Researcher: The target is bacterial exodeoxyribonuclease III: MKIATWNVNSVRARLPRVLDWLEQERPDVALLQEIKCLDEQFPREPVEELGYNVETFGQKTYNGVAILARTAIEDVRRGMPGEAEDAQRRVIAAQVGDVLVVNCYVVNGEAVGSEKYGYKLDWLRRFTDYLASFDMREKVVVGGDFNITFDDRDVHDPKAWHEKILCSTPEREALRRAMAPGYVDSFRKFHEEGGHYSWWDFRTKGFERGLGLRIDHLLMSPPALAACSGVEIEKRYRGGEKPSDHAPVSAVLA

The starting minibinder is: MTPAEERASDEAFLKQLLFDLELAQEELQELLDDEDINEGFVKQKQKEIRMIKEAIIDLRIEMAAQ

In silico complex, binder last:
């Protein structure tokens, strides 16, 4: 089973890129973030024509998440327990085969010390409780745009990014607390060295200059990690015309 | 990279920024057309548009100096 995560930065704006990716890489499960459309605006027909079932949790203009799968998507859960009806649409979970997939678009936070940063840390506390509710003896994959780097290996210039948004100690500690039940950063099972990034700022030719961060992750329960045979950042999808500022990240589970 | 290759790269990047600006302006209009306007999202989108415009200005200045 191939499970992939991709912040598409508007599914409607990037539809040709998304369809090309689905056709060429053929993930069994695709976790999309920043779909930036209402559920009824999601371009279901061309995606379904490629053989994908579609479950969405979208809102107008900002945020939104989707699960695409080549097989049945079961037990769909939209949002986190106790969220208000007007809460930002950032989490969708479902059962696909023997894997529980959790798709997250973690709050960006804008800048350390802002109101949005405080909201990010509060959101992460609620997400920590949510992730702790799952059975770690089952295959659980938590994929998404976490908007957080784990350490300096994930950062092109650790000095310049020191304690900045996406790289601050409070954010990194919050992510590690969310992982405390036993979730593991699957990328680091296969890649110990730095220099691997999933996001580059499009306003500064960041991709061409290698000015990236690794903020898109596939976290795995112990059974999922044991079944995992590889993890890859698909950087070729960051190139070409009108790309997302994120690359897809994929894992293969036996 | 040759001067010709660098110019082609800058032109492609400018085209990308202009596309991103147009998209952000459409998204702002979508927010403003809502029956229940989210002022926080409007302000956030306006900031994003300003930052893209600044990147375009900076790139054009850089290209003119080549």
């Amino acid at each position: 089973m191939k499970i992939a995560t991709w912040n598409v930065n508007s599914v409607r704006a990037r539809l040709p890129r998304v369809l090309d990716w689905l056709e060429q890489e053929r993930p069994d499960v695709a976790l999309l973030q920043e779909i930036k459309c209402l559920d009824e605006q999601f371009p279901r027909e061309p995606v379904e024509e490629l053989g994908y079932n579609v479950e969405t949790f979208g809102q107008k203009t900002y945020n939104g998440v989707a699960i695409l799968a080549r097989t049945a998507i079961e037990d769909v859960r939209r949002g986190m327990p106790g969220e208000a009806e007007d809460a930002q649409r950032r989490v969708i979970a479902a059962q696909v085969g023997d894997v529980l997939v959790v798709n997250c678009y973690v709050v960006n936070g804008e800048a350390v010390g802002s109101e949005k940063y405080g909201y990010k840390l509060d959101w992460l506390r609620r997400f920590t409780d949510y992730l702790a509710s799952f059975d770690m003896r089952e295959k659980v994959v938590v994929g998404g745009d976490f908007n957080i780097t784990f350490d300096d290996r994930d950062v092109h210039d650790p000095k310049a990014w020191h304690e900045k948004i996406l790289c601050s100690t409070p954010e990194r500690e919050a992510l590690r607390r969310a992982m405390a039940p036993g979730y593991v950063d699957s990328f680091r099972k296969f890649h110990e060295e730095g220099g691997h990034y999933s996001w580059w700022d499009f306003r500064t030719k960041g991709f061409e200059r290698g000015l990236g961060l690794r903020i898109d992750h596939l976290l795995m329960s112990p059974p999922a990690l044991a079944a995992c045979s590889g993890v890859e950042i698909e950087k070729r999808y960051r190139g070409g015309e009108k790309p997302s500022d994120h690359a897809p990240v994929s894992a293969v589970l036996a | 990279m040759t001067p010709a290759e660098e110019r082609a790269s800058d032109e492609a990047f400018l085209k990308q920024l202009l596309f991103d600006l147009e998209l952000a302006q459409e998204e702002l209009q979508e927010l403003l057309d809502d029956e229940d306007i989210n002022e926080g999202f409007v302000k956030q989108k306006q900031k994003e548009i300003r930052m893209i415009k600044e990147a375009i200005i900076d790139l054009r200045i850089e290209m003119a100096a080549q």

Modeller: All structures and binding effects here are computed, not measured.

Researcher: What do Lys45Ala and Ala55Val, both in the binder's second helix, do?

Modeller: They give a predicted gain and become the running best. Lys45 sits near the target's Lys36, also positive. Alanine removes that likely repulsion and keeps the backbone hydrogen bond to target Tyr62, while binder Glu27 now pairs with Lys36. Val55 touches target Arg203, as alanine does. Neither mutation can take sole credit.

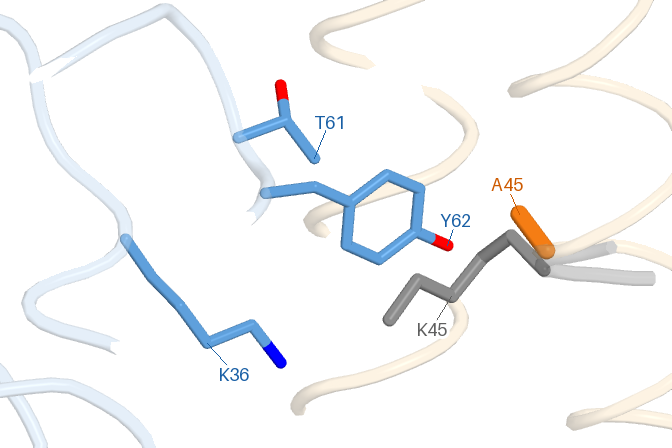
Lys45Ala near target Lys36, Thr61 and Tyr62, with the old side chain gray, the new one orange and target residues blue. Throughout, dashed lines are the polar contacts of just the one model drawn; the text counts only contacts that most of the models share.

Researcher: On that background, what about Gln16Leu in the first helix and Phe41Trp in the second?

Modeller: That mutant is expected to hurt. Leu16 still rests against target Phe202, and Trp41 against Tyr62. Binder Asp20 trades its salt bridge with target Arg14 for one with Arg203, but the contacts offer no clear cause.

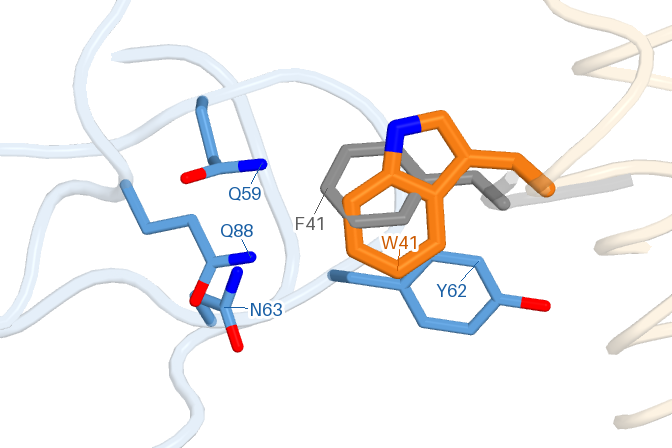
Phe41Trp with target Gln59, Tyr62 and Asn63.

Researcher: And Glu27Arg with Met51Phe?

Modeller: A predicted loss. In the first helix, Arg27 replaces a salt bridge to target Lys36 with two neighbouring positive charges, plausibly recreating the repulsion removed at position 45. Phe51, in the second helix, keeps methionine's contact with target Arg203.

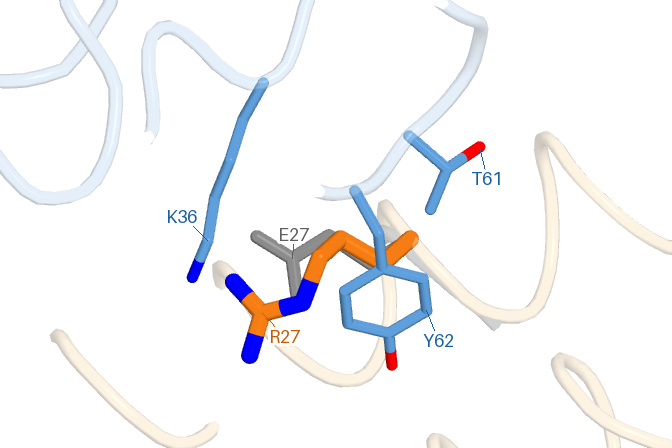
Glu27Arg with target Lys36, Thr61 and Tyr62.

Researcher: How do Glu30Asp and Phe41Gln fare?

Modeller: They are expected to hurt badly. Glu30, in the first helix, forms a salt bridge with target Arg12, hydrogen-bonds to Thr61 and lies against Lys60. Aspartate, one carbon shorter, keeps only a backbone hydrogen bond to Lys60, suggesting that reach matters. Gln41 still touches target Tyr62, but without an aromatic ring.

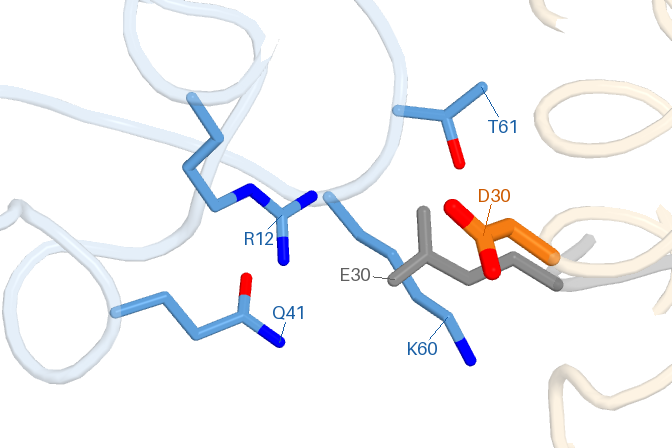
Glu30Asp with target Arg12, Lys60 and Thr61.

Researcher: What about Phe13Leu and Leu23Thr, both in the first helix?

Modeller: The predicted loss is large. Phe13 spreads across the target loop from Phe202 to Lys205, whereas leucine reaches only Lys205. Thr23 only grazes target Ala13, which leucine covers. Both mutations give up nonpolar contact, so either could be responsible.

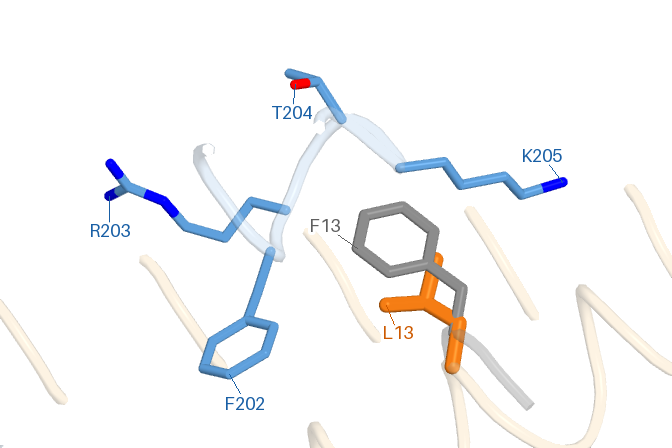
Phe13Leu with target Phe202, Arg203, Thr204 and Lys205.

Researcher: Glu30Gly with Ala45Leu?

Modeller: This brings a large predicted loss. Glycine gives up the links to target Arg12 and Thr61, scarcely meets Lys60, and may also loosen the helix. Leu45 keeps alanine's backbone bond to target Tyr62 and adds nothing.

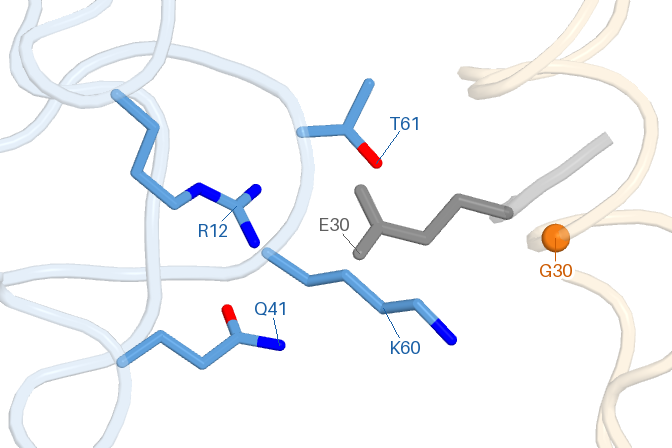
Glu30Gly with target Arg12, Lys60 and Thr61.

Researcher: What happens with Leu17Met and Glu27Tyr?

Modeller: The pair is expected to hurt considerably, although Met17, in the first helix, sits more fully against target Phe202. Tyr27 gains a hydrogen bond to target Ser10 but loses the Lys36 salt bridge. Binder Glu30 also loses its bond to target Thr61, so the ring may be crowding this patch.

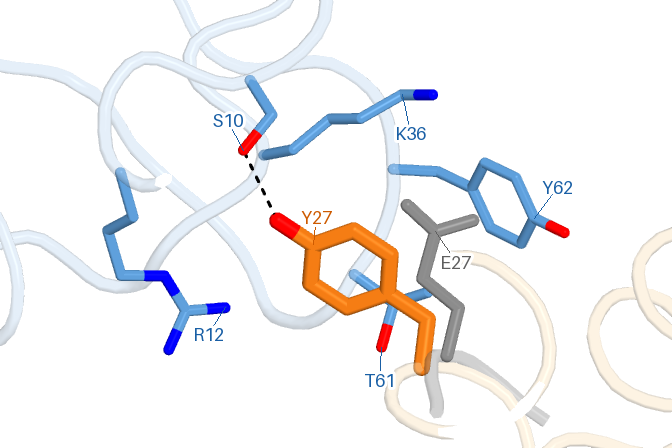
Glu27Tyr with target Ser10, Lys36 and Thr61.

Researcher: And Phe13Met with Leu23Phe?

Modeller: The prediction is a large loss. Met13 holds target Arg203 and Lys205 but misses Phe202 and Thr204. Phe23 adds target Ser10 to its Ala13 contact, yet binder Glu30 loses contacts with Lys60 and Thr61. A flexible chain may be a poor substitute for the ring at 13.

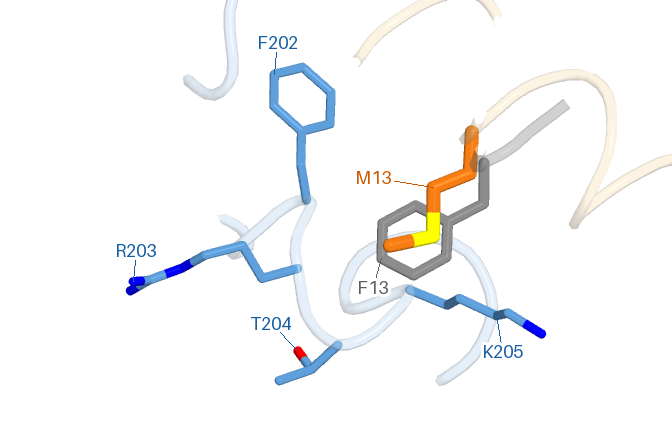
Phe13Met with target Phe202, Arg203, Thr204 and Lys205.

Researcher: Suppose Asp10Trp accompanies Glu27Tyr.

Modeller: That is expected to hurt a great deal. Trp10, in the first helix, merely leans on target Lys205, where aspartate forms a salt bridge. Tyr27 again swaps the Lys36 salt bridge for a bond to Ser10, and binder Glu30 again loses Thr61. The repetition casts suspicion on tyrosine without isolating it.

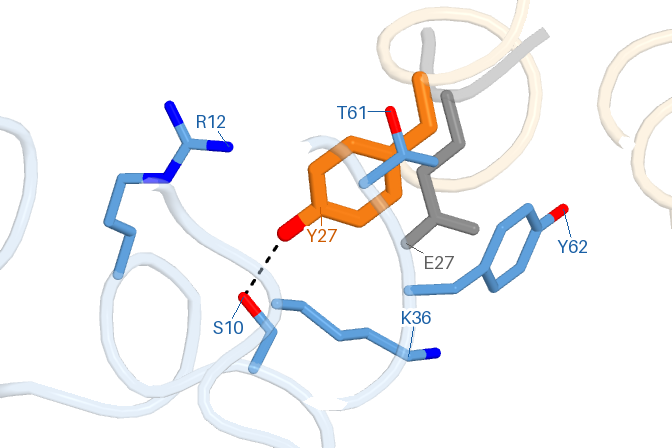
Glu27Tyr with target Ser10, Lys36 and Thr61.

Researcher: What about Phe13Asn and Phe41Trp?

Modeller: They produce a large predicted loss. Small, polar Asn13 touches only Lys205 of the target loop, while Trp41 stays on Tyr62. The earlier Trp41 mutant suffers less, which points toward position 13, although its partner mutation differs.

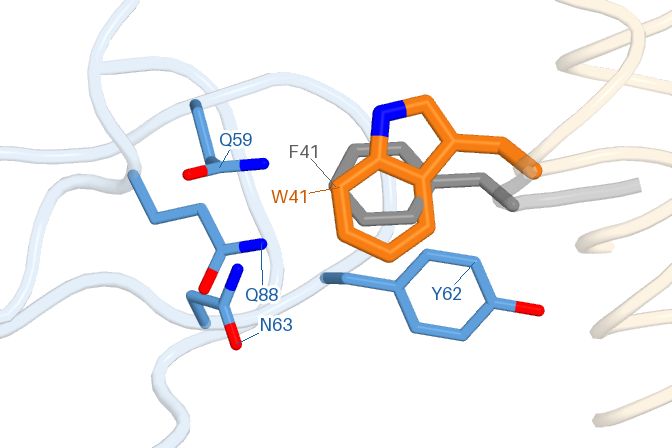
Phe41Trp with target Gln59, Tyr62 and Asn63.

Researcher: How about Asp20Glu, in the first helix, with Phe41Tyr?

Modeller: These are expected to help, and both join the running best. Glu20 preserves the salt bridge to target Arg14 and the contact with Phe202. Tyr41 keeps a ring against target Tyr62, and its hydroxyl can now hydrogen-bond to Gln59 and Asn63. Those bonds, absent with phenylalanine, tryptophan or glutamine, are a plausible explanation, though Glu20 may contribute.

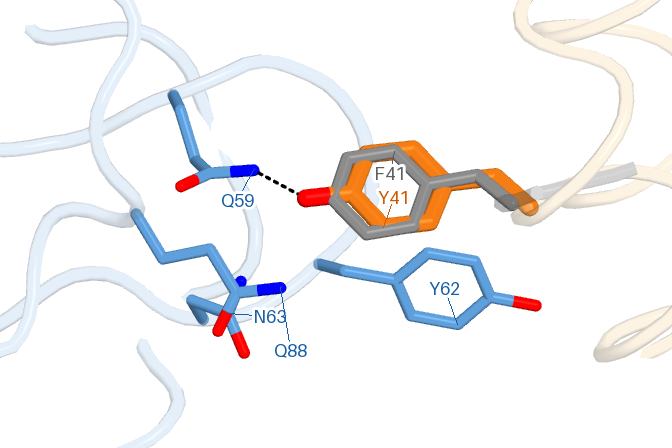
Phe41Tyr with target Gln59, Tyr62 and Asn63.

Researcher: What do Met1Arg and Phe13Trp do?

Modeller: They deliver a predicted gain, making this mutant the running best. At the binder's tip, Met1 has no stable partner, whereas Arg1 pairs with target Glu208, despite lying near positive Lys205. Trp13 rests on target Thr204 and Lys205 and hydrogen-bonds to the Phe202 backbone, something phenylalanine's ring cannot do. The gain comes even though binder Glu30 loses its Arg12 salt bridge.

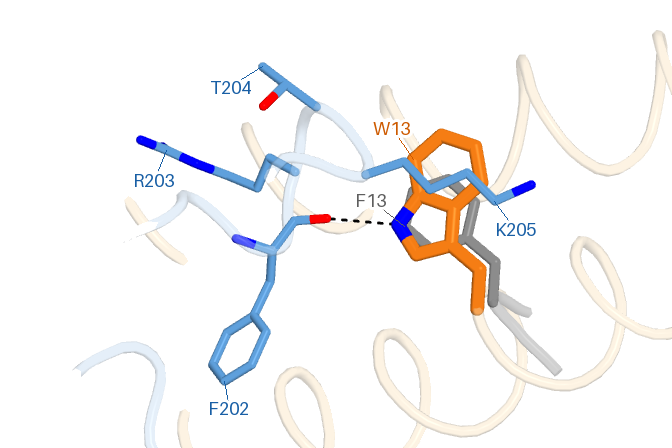
Phe13Trp with target Phe202, Thr204 and Lys205.

Researcher: From there, Arg1His and Trp13Pro?

Modeller: A loss is predicted. His1 drops the pairing with target Glu208. Pro13 touches only Lys205, lacks the bond to Phe202 and may distort the helix. Binder Ser9 also loses its hydrogen bonds to target Lys205 and Glu208.

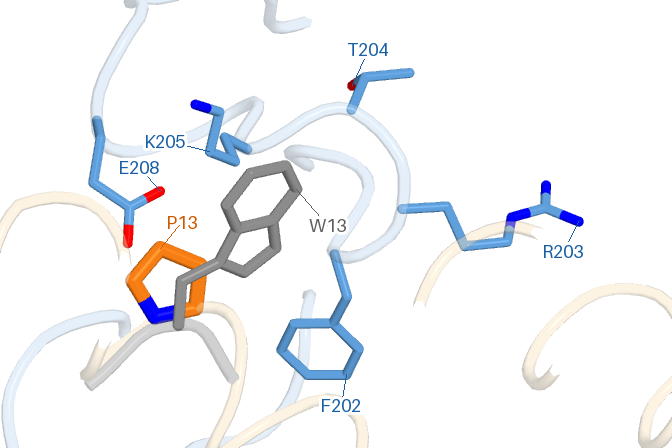
Trp13Pro with target Phe202, Lys205 and Glu208.

Researcher: And Trp13Asp with Gln44Tyr?

Modeller: Expect them to hurt severely. Asp13 gives up the Phe202 bond and Thr204 contact, and puts a negative charge near target Glu208. In the second helix, Tyr44 stays against target Tyr62 but lacks glutamine's hydrogen bond to Lys116.

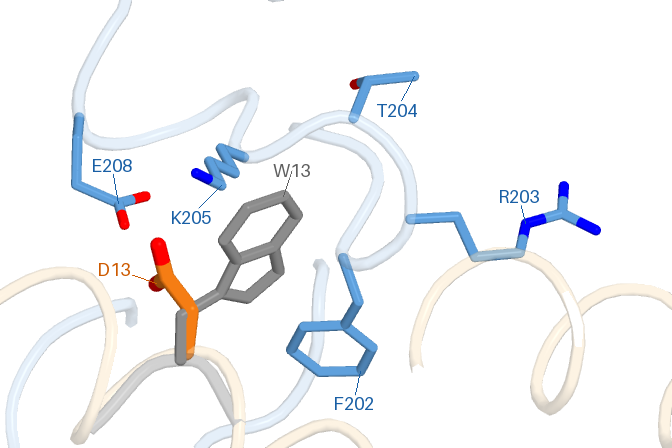
Trp13Asp with target Phe202, Lys205 and Glu208.

Researcher: What if Gln44Tyr comes with Ala45Leu?

Modeller: That is a predicted loss. Tyr44 leaves target Tyr62 and Lys116 for Glu110, and Leu45 finds no lasting partner where alanine brushes Tyr62. Binder Tyr41 loses both hydrogen bonds, suggesting that the added bulk unsettles this end of the helix.

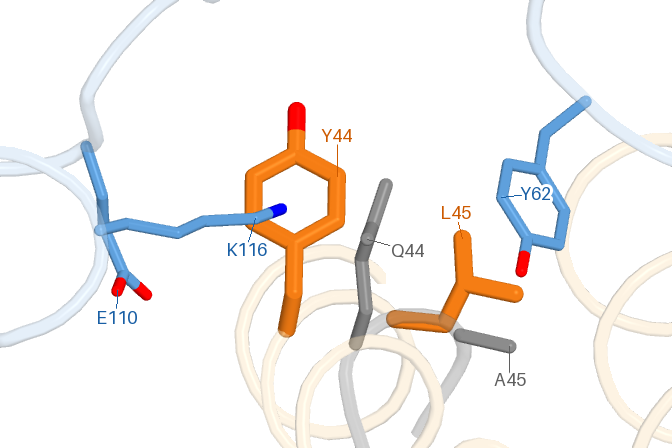
Gln44Tyr and Ala45Leu with target Tyr62, Glu110 and Lys116.

Researcher: Glu27Asn and Met51Ser?

Modeller: The prediction is essentially unchanged, so the running best stays. Asn27 keeps target Thr61 but loses the Lys36 salt bridge, while Ser51 hydrogen-bonds to Arg203 instead of lying against it. The effects may cancel, or the bridge may be dispensable, with bulk or positive charge explaining the earlier losses at 27.

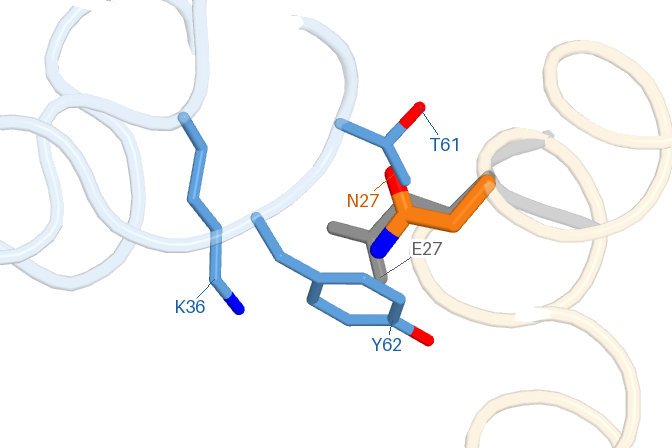
Glu27Asn with target Lys36, Thr61 and Tyr62.

Researcher: What about Met51Leu and Lys53Gln?

Modeller: No real gain or loss is predicted, and neither is kept. Leucine meets target Arg203 as methionine does, and position 53, also in the second helix, has no consistent target contact with either side chain.

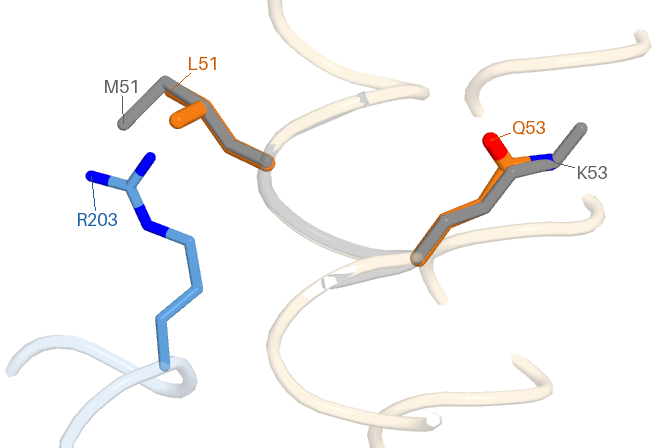
Met51Leu and Lys53Gln with target Arg203.

Researcher: And Glu20Tyr with Met51Leu?

Modeller: This mutant is expected to hurt. Tyr20 keeps target Phe202 and adds hydrogen bonds to the backbone of Pro243 and Asp245, but its link to Arg14 drops from a salt bridge to a hydrogen bond. Leu51 now hardly reaches Arg203. Since Met51Leu appears harmless in the previous mutant, losing the charge at 20 is the likelier cause.

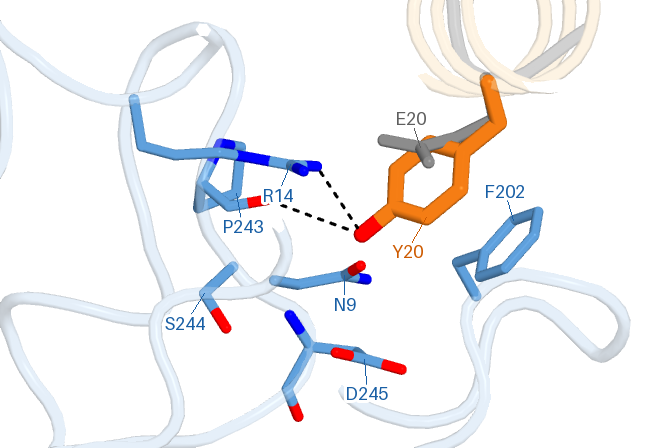
Glu20Tyr with target Arg14, Phe202, Pro243 and Asp245.

Researcher: Which design comes out best overall?

Modeller: The one carrying Met1Arg, Phe13Trp, Asp20Glu, Phe41Tyr, Lys45Ala and Ala55Val, a large predicted gain over the start, with a confidently modelled interface: RTPAEERASDEAWLKQLLFELELAQEELQELLDDEDINEGYVKQAQKEIRMIKEVIIDLRIEMAAQ

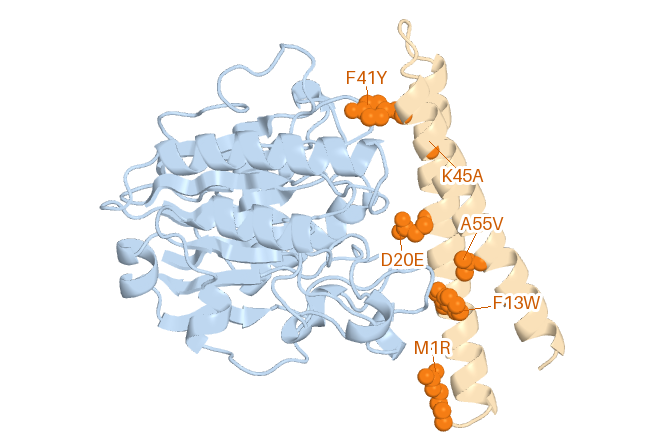
The final complex, with the target pale blue, the binder pale orange and side chains that differ from the start as orange spheres.

Researcher: So what does this target want from a binder?

Modeller: The predictions favor two aromatic anchors that also hydrogen-bond: binder Trp13 on the target's Phe202 to Lys205 loop, and Tyr41 against target Tyr62, reaching Gln59 and Asn63.

Around them, they favor acids at binder positions 10 and 20, facing target Lys205 and Arg14, and a full-length glutamate at 30 for Lys60 and Thr61. The best design also places Arg1 by target Glu208, Leu23 on Ala13, Gln44 by Lys116, a small residue at 45 and Val55 on Arg203. Position 51 seems tolerant.

They disfavor nonaromatic residues at 13, shortening 30, bulk at 27, 44 or 45, and positive charge near target Lys36. Because the mutations come in pairs, each single-position preference remains an inference.